Designing an antibody against an archaeal AsnC/Lrp ligand-binding domain

How can an antibody grip a surface made largely of acidic side chains and exposed backbone? Such groups are comfortable in water, so a binder that covers them must replace the hydrogen bonds they give up. This site, on an archaeal AsnC/Lrp transcription regulator ligand-binding domain-containing protein, includes an acidic helix, the loop after it and a neighbouring loop. Nothing here has been tested in an assay: the structures and all effects on binding are model predictions.

Target sequence: MPAAIVLVSCDVGKEDSVADELCSMQGVENVAIVYGAYDLVVKLSAETLEGLEGLIIRKLRMLPGIRTTVTLMVSRECPVR

Starting antibody Fv: VH: QVQLQQPGAELVKPGTSMKLSCKASGYTETYAQMHWVKQRPGQGLEWIGMIYTNTGRTKYNENFKSKATLTVDKSSSTAYMQFSSLTSEDSAVYYCVRRERDSYNPFTWNFYWGQGTTLTVSS VL: DIVLTQSPASLAVSLGQRATISCRASESLEVGGGDDLHWYQQKPGQPPKLLIFRATKLESGIPVRFSGSGSRTDFTLTINPVEADDVATYYCHQDYDTPWTFGSGTKLEIK

Predicted starting complex, target first:
Amino acid sequence: MPAAIVLVSCDVGKEDSVADELCSMQGVENVAIVYGAYDLVVKLSAETLEGLEGLIIRKLRMLPGIRTTVTLMVSRECPVR
Amino acid sequence: QVQLQQPGAELVKPGTSMKLSCKASGYTETYAQMHWVKQRPGQGLEWIGMIYTNTGRTKYNENFKSKATLTVDKSSSTAYMQFSSLTSEDSAVYYCVRRERDSYNPFTWNFYWGQGTTLTVSS
Amino acid sequence: DIVLTQSPASLAVSLGQRATISCRASESLEVGGGDDLHWYQQKPGQPPKLLIFRATKLESGIPVRFSGSGSRTDFTLTINPVEADDVATYYCHQDYDTPWTFGSGTKLEIK
Repeated sequence: MPAAIVLVSCDVGKEDSVADELCSMQGVENVAIVYGAYDLVVKLSAETLEGLEGLIIRKLRMLPGIRTTVTLMVSRECPVR
Repeated sequence: QVQLQQPGAELVKPGTSMKLSCKASGYTETYAQMHWVKQRPGQGLEWIGMIYTNTGRTKYNENFKSKATLTVDKSSSTAYMQFSSLTSEDSAVYYCVRRERDSYNPFTWNFYWGQGTTLTVSS
Repeated sequence: DIVLTQSPASLAVSLGQRATISCRASESLEVGGGDDLHWYQQKPGQPPKLLIFRATKLESGIPVRFSGSGSRTDFTLTINPVEADDVATYYCHQDYDTPWTFGSGTKLEIK
């Protein structure tokens, strides 16, 4: 399955509302609230590459409270379990 | 298995306020949405709003913002919809609908419907 | 708000025949390579019962004579063959965005 890791910076005080939206979004596998340069780390997957791009552009990036995103497309994964 | 328990019927007078309950059980997912849907006799389905069960944040249909207030009591796993100032137009069946993510497929969301509460507003 | 236009409003079909119900969305419901369009059956005095989710996927416990097709804005529920137990009202539903919206319903009757 095509997948991406998206690093999210939120407007001040918007981290929890953005996390609620992301945890309720189709294709979101995991949401971590983090410390550091970004506020959230999100793993997404989709059935097709076009679907993954649409999920990021039309759904994720359109959430109110997001300031910036950095998208890291997954090349391959190594299951650890 | 997830079950939603709603009272079967409520009879109230116009101008009063009323709180409908929806108790959830049998779920393992702690992060979910509780949605509320109105259906007048012989008519279609109308979304009222939703509440995130973990945080209590809400979203409302514009048509219901002044009519309904959604809350959740996490300790009892019960969601509530409170009406302000009931009228005969509020007479309907009200469903709660739990939306939660499938454990295995991130594109599959499960919908669990309560049996509905028949609210009758009559003088 | 996303408008779902469902047709026909009522449909009478002989036992063993094919029933086709249409739902058209005012904008694309595509998310991640599938579509956030669902089909429900409702009998009097009961809540809606999910038949098809994500436009094409059969809900567990639902007979294979129910199927969904279509994508983006145009969707179809097919019942083939129609049985007596299928007398009900059918709704399409989108959870692509809030507010959730539903089609106006299709009443299926047996001739």

Residues are numbered sequentially along each chain. Each trial edits the parent, meaning the best design so far.

1. The edits are heavy-chain Arg99→Leu/light-chain Tyr96→Asp. Arg99, in CDR-H3, hydrogen-bonds to the backbone of target Ser24, while Tyr96, in CDR-L3, lies against target Lys59 and bonds to it through its own backbone. The variant ranks worse and is dropped. Asp96 forms a salt bridge with that lysine, but Leu99 finds no stable contact. The new ion pair may not repay the lost hydrogen bonds and aromatic packing.

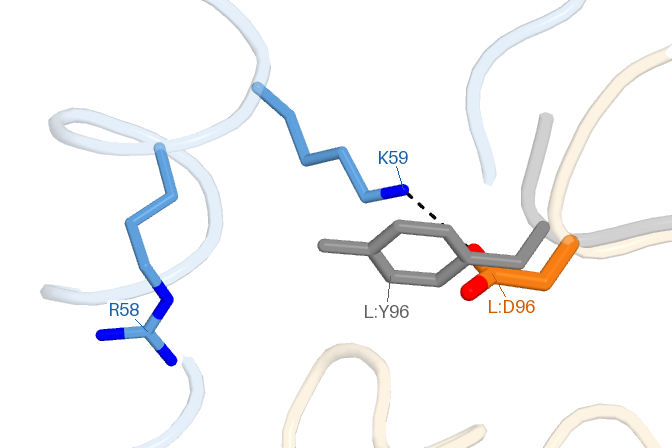
Light-chain Tyr96→Asp near target Arg58 and Lys59, with the old side chain gray, the new one orange and target residues blue. These views use one predicted model apiece and draw its polar contacts as dashes; some don't hold up in repeat predictions, and the text doesn't count them.

2. Both edits lie in CDR-H2: heavy-chain Tyr52→Phe/Asn54→Arg. Tyr52 rests on target Asp20 and hydrogen-bonds to target Glu21, whereas Asn54 has no lasting contact. Predicted binding is improved, and this becomes the parent. Phe52 keeps the packing without the hydrogen bond, and Arg54 reaches target Asp20 and the backbone of target Asp16. A cation plausibly suits this acidic helix, although either edit could supply the gain.

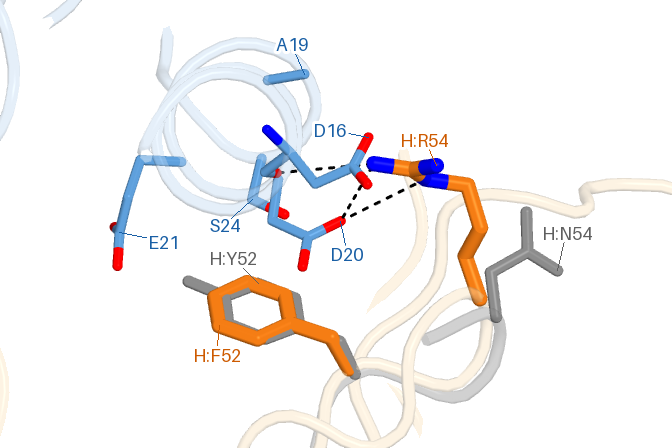
Heavy-chain Tyr52→Phe/Asn54→Arg beside target Asp16, Asp20 and Glu21.

3. Heavy-chain Trp109→Phe changes a CDR-H3 residue that covers target Ser24 and Met25 and hydrogen-bonds to target Gln26. The edit is predicted to be advantageous and is carried forward. Phe109 packs against all three residues, and heavy-chain Arg101 now rests on target Val28. The smaller ring probably fits the end of the helix well enough to outweigh the lost hydrogen bond.

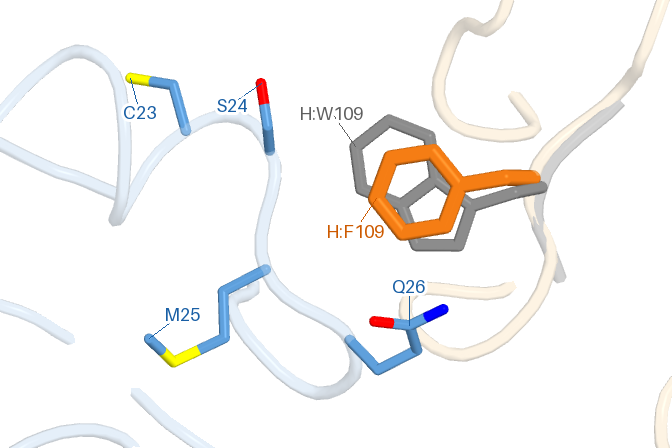
Heavy-chain Trp109→Phe beside target Ser24, Met25 and Gln26.

4. Heavy-chain Arg101→Lys/Tyr104→Asn alters CDR-H3 twice. Arg101 hydrogen-bonds to the backbone of target Cys23, Met25 and Val28, while Tyr104 has no regular partner. Predicted binding is essentially unchanged, so the parent stays. Lys101 keeps only the bond to target Val28, and Asn104 remains unengaged. The contacts do not explain why the loss costs so little.

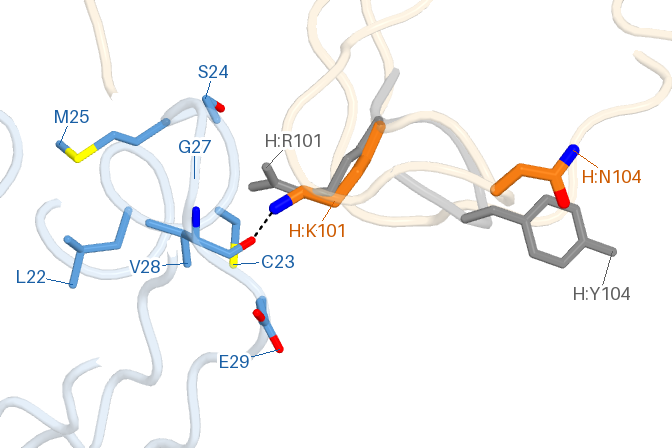
Heavy-chain Arg101→Lys/Tyr104→Asn with target Cys23, Met25 and Val28.

5. Heavy-chain Asp102→Ser removes a charge from a CDR-H3 position with no persistent target contact. The edit is predicted to be tolerated but is not adopted. Ser102 is equally detached, which probably explains the indifference. Elsewhere, light-chain Lys57 loses its salt bridge to target Glu47 at no evident cost.

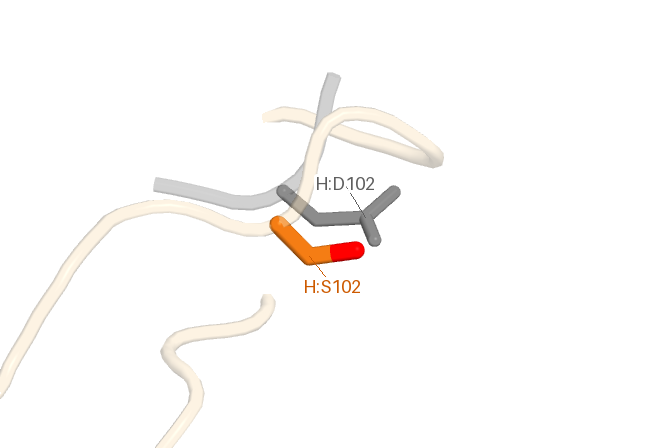
Heavy-chain Asp102→Ser, with no target residue close enough to be drawn.

6. Consider light-chain Arg54→His/Asp95→Pro. This Arg54, in CDR-L2, pairs with target Glu47, and Asp95, in CDR-L3, only grazes target Gln26. The variant ranks about level with the parent, which is retained. His54 merely brushes target Gln26, Pro95 holds no contact, and heavy-chain Arg54 loses its salt bridge to target Asp20. These ion pairs may contribute little, perhaps because water competes for them.

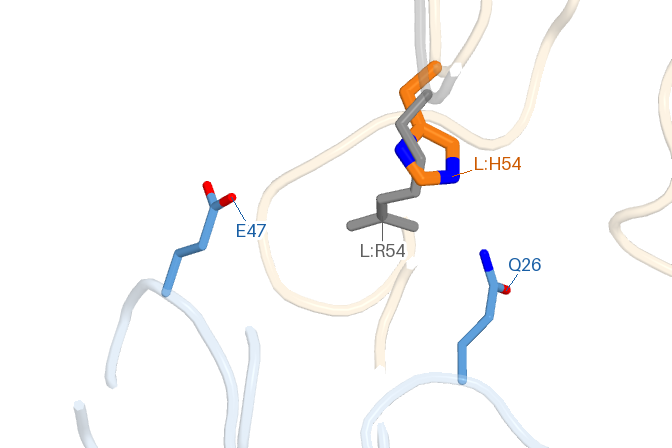
Light-chain Arg54→His near target Gln26 and Glu47.

7. Heavy-chain Arg54→Asn/Tyr104→Asn restores the original residue in place of an arginine paired with target Asp20, and replaces the unengaged tyrosine. Predicted affinity hardly moves, and the parent stands. Neither asparagine holds the target, though heavy-chain Arg57 gains packing on target Asp16. Arg54 seems dispensable in this setting, which hints that Phe52 mattered in trial 2 without isolating it.

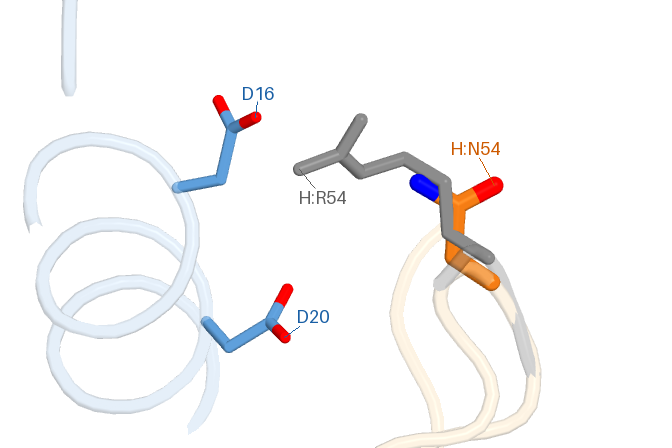
Heavy-chain Arg54→Asn near target Asp16 and Asp20.

8. The edits are heavy-chain Phe109→His/light-chain Glu30→Gln. Phe109 covers target Ser24, Met25 and Gln26, and Glu30, in CDR-L1, forms a salt bridge with target Arg58. Predicted affinity decreases, and both are discarded. His109 bonds to the backbone of target Ser24 but packs only on target Gln26, Gln30 disengages, and heavy-chain Arg101 loses much of its hold. The polar ring, the missing ion pair or both could be responsible.

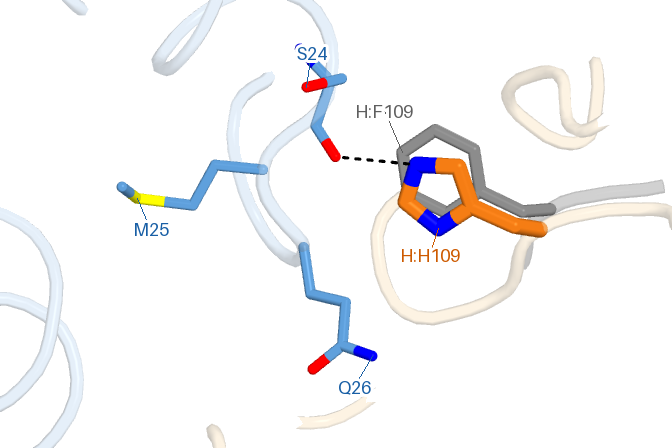
Heavy-chain Phe109→His beside target Ser24, Met25 and Gln26.

9. Heavy-chain Arg99→Leu/Pro106→Thr changes two CDR-H3 residues. Arg99 bonds to the backbone of target Ser24, while Pro106 shares a backbone hydrogen bond with target Gly27 and packs on it and target Glu29. The pair is predicted to be damaging and is rejected. Leu99 again has no partner, and Thr106 keeps target Gly27 but leaves target Glu29. Losing arginine's hydrogen bond may hurt, as may losing proline's rigidity.

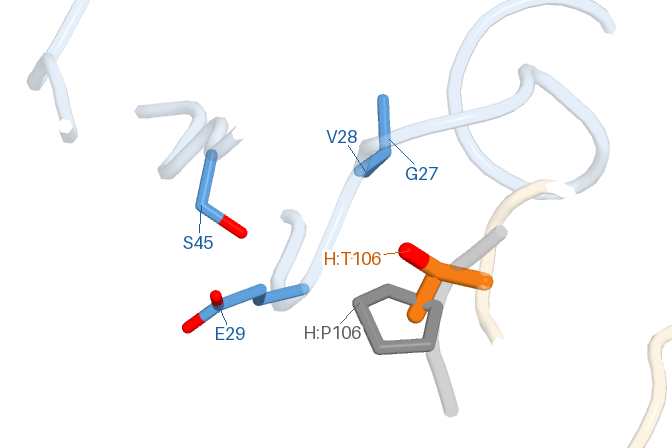
Heavy-chain Pro106→Thr near target Gly27 and Glu29.

10. In heavy-chain Gln33→Glu/Phe107→Met, the CDR-H1 glutamine hydrogen-bonds to and packs on target Ser24, and the CDR-H3 phenylalanine spans target Met1, Gln26, Gly27, Ser45 and Ala46. The result ranks better and becomes the parent. Glu33 scarcely reaches target Ser24, and Met107 keeps to target Gln26, Gly27 and Ala46. Heavy-chain Arg54 gains a salt bridge and a backbone hydrogen bond to target Asp16. Flexible methionine may let the interface settle, but neither edit is tested alone.

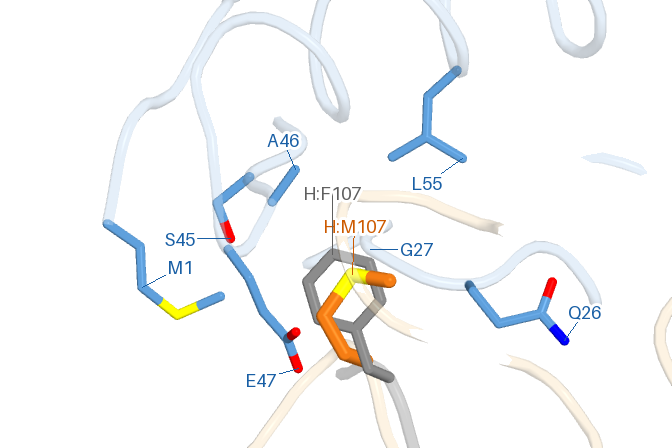
Heavy-chain Phe107→Met among target Gln26, Gly27, Ser45 and Ala46.

11. Heavy-chain Phe52→Arg/light-chain Arg54→Lys replaces the ring lying on target Asp20 and the arginine paired with target Glu47. Predicted binding is sharply reduced, so the parent is kept. Arg52 still packs on target Asp20 and adds a salt bridge to target Glu21, while Lys54 bonds to target Gln26 instead. Heavy-chain Arg54, however, loses its bonds to both target aspartates. Another cation may crowd an already positive CDR-H2, though the light-chain edit could contribute.

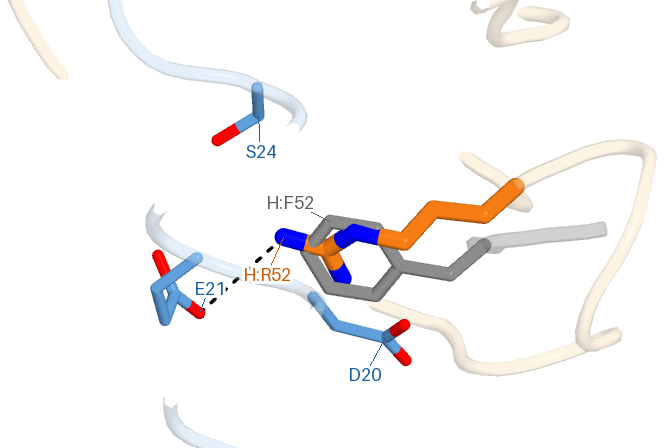
Heavy-chain Phe52→Arg beside target Asp20, Glu21 and Ser24.

12. Light-chain Gly32→Ile/Asp95→Asn changes a CDR-L1 glycine that bonds backbone to backbone with target Glu47, and the aspartate that skims target Gln26. The pair is predicted to be tolerated, with no gain to carry forward. Ile32 trades that bond for packing on target Gln26, Gly27, Ala46 and Gly51, and Asn95 has no stable contact. Heavy-chain Pro106 lets go of target Gly27, so gains and losses may cancel.

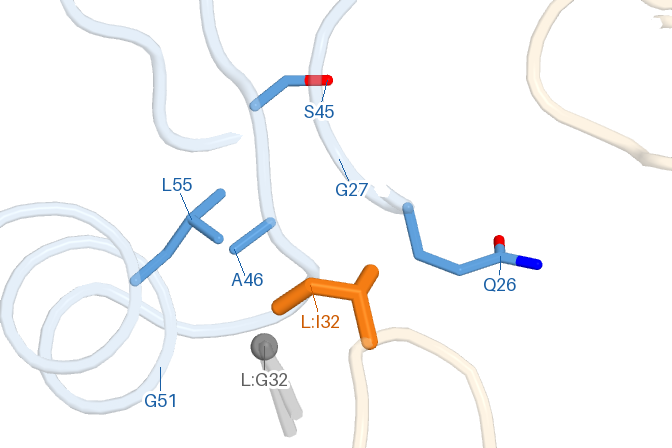
Light-chain Gly32→Ile among target Gln26, Gly27, Ala46 and Gly51.

13. Heavy-chain Phe52→His/Pro106→Asn replaces the ring on target Asp20 and the proline on target Gly27 and Glu29. This variant ranks worse and is set aside. His52 preserves its packing, but Asn106 touches only target Glu29, and heavy-chain Arg54 releases target Asp16. The lost backbone bond to target Gly27 is a possible cause, but trial 12 loses it harmlessly, so loop flexibility or the more polar ring may matter more.

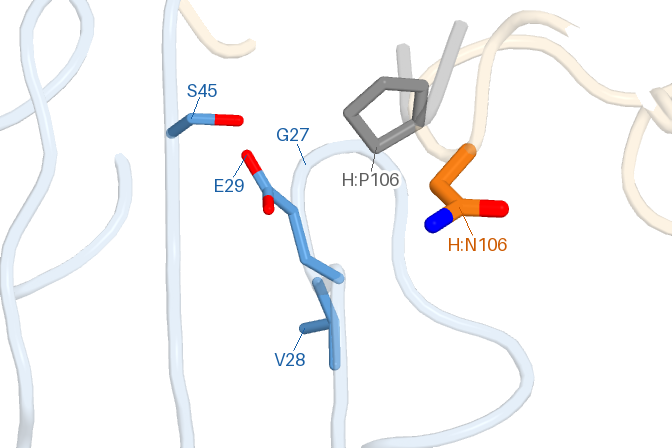
Heavy-chain Pro106→Asn near target Gly27 and Glu29.

14. Heavy-chain Arg99→Leu/Phe109→Tyr alters the arginine bonded to the backbone of target Ser24 and the ring covering target Ser24 through Gln26. Predicted affinity decreases steeply, and the parent remains. Leu99 is again detached, while Tyr109 bonds to the backbone of target Ser24 and Gln26 but packs only on the latter. Heavy-chain Arg54 also loses both salt bridges. As with histidine, a polar ring may sacrifice useful packing, but Leu99, present in two earlier losing variants, could explain much of the drop.

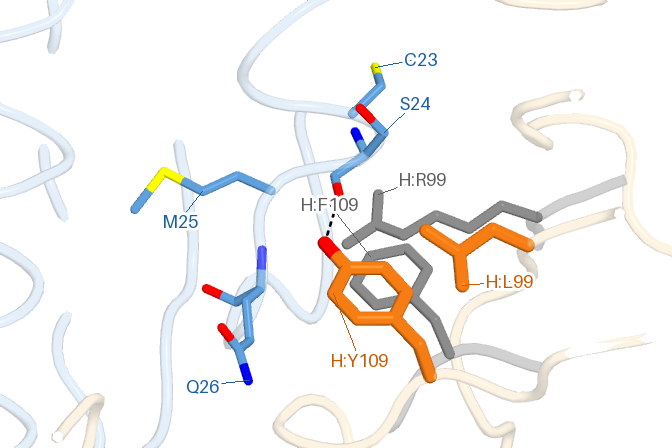
Heavy-chain Phe109→Tyr/Arg99→Leu beside target Ser24, Met25 and Gln26.

15. Heavy-chain Arg54→Ile replaces a residue that now pairs with target Asp16 and Asp20 and bonds to the backbone of the former. Predicted binding is reduced, and the edit is not kept. Ile54 makes no lasting contact. Asparagine was tolerated in trial 7, so either arginine matters more now that it reaches both aspartates, or a branched hydrophobe suits this polar spot particularly poorly.

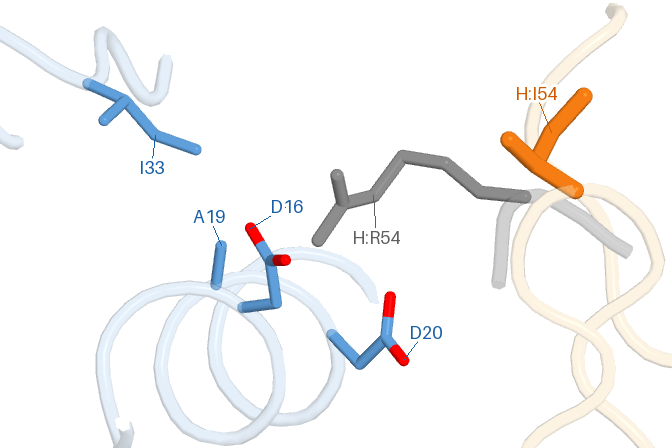
Heavy-chain Arg54→Ile near target Asp16 and Asp20.

The best design is that of trial 10, carrying heavy-chain Gln33→Glu/Tyr52→Phe/Asn54→Arg/Phe107→Met/Trp109→Phe and the original light chain. It ranks far better than the start, and its interface is predicted with confidence.

Final sequence: VH: QVQLQQPGAELVKPGTSMKLSCKASGYTETYAEMHWVKQRPGQGLEWIGMIFTRTGRTKYNENFKSKATLTVDKSSSTAYMQFSSLTSEDSAVYYCVRRERDSYNPMTFNFYWGQGTTLTVSS VL: DIVLTQSPASLAVSLGQRATISCRASESLEVGGGDDLHWYQQKPGQPPKLLIFRATKLESGIPVRFSGSGSRTDFTLTINPVEADDVATYYCHQDYDTPWTFGSGTKLEIK

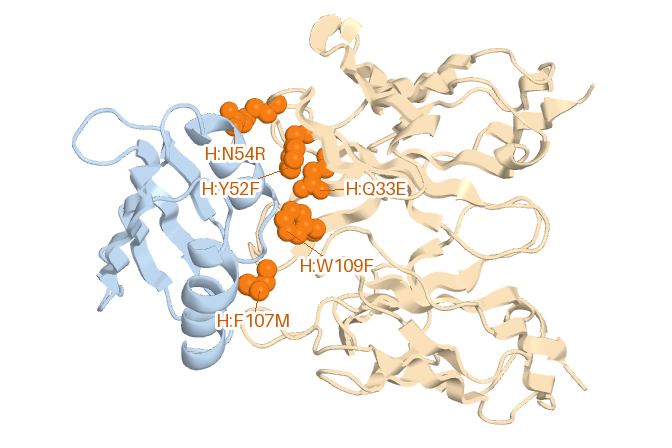
The final complex, with the target pale blue, the binder pale orange and side chains that differ from the start as orange spheres.

What does this target want? Along its acidic helix, the predictions favor a nonpolar ring at heavy-chain 52, on target Asp20, flanked by polar partners: heavy-chain Arg54, Thr55, Arg57 and Lys59, of which only Arg54 is varied here. At the helix end and the following loop, they favor hydrogen-bond donors for the target backbone, with arginine at heavy-chain 99 and arginine or lysine at 101. Beside these they favor nonpolar packing from heavy-chain Pro106, Met107 and Phe109. The light chain adds contacts to target Gln26, Glu47 and Lys59, and tolerates the edits tried at its positions 32 and 95.

The predictions disfavor isoleucine at heavy-chain 54, and tryptophan ranks below phenylalanine at 109. On evidence from paired edits only, they also argue against heavy-chain leucine at 99, arginine or histidine at 52, polar rings at 109 and threonine or asparagine at 106. A new salt bridge or hydrogen bond does not by itself improve predicted binding, so each must be weighed against the contacts it displaces.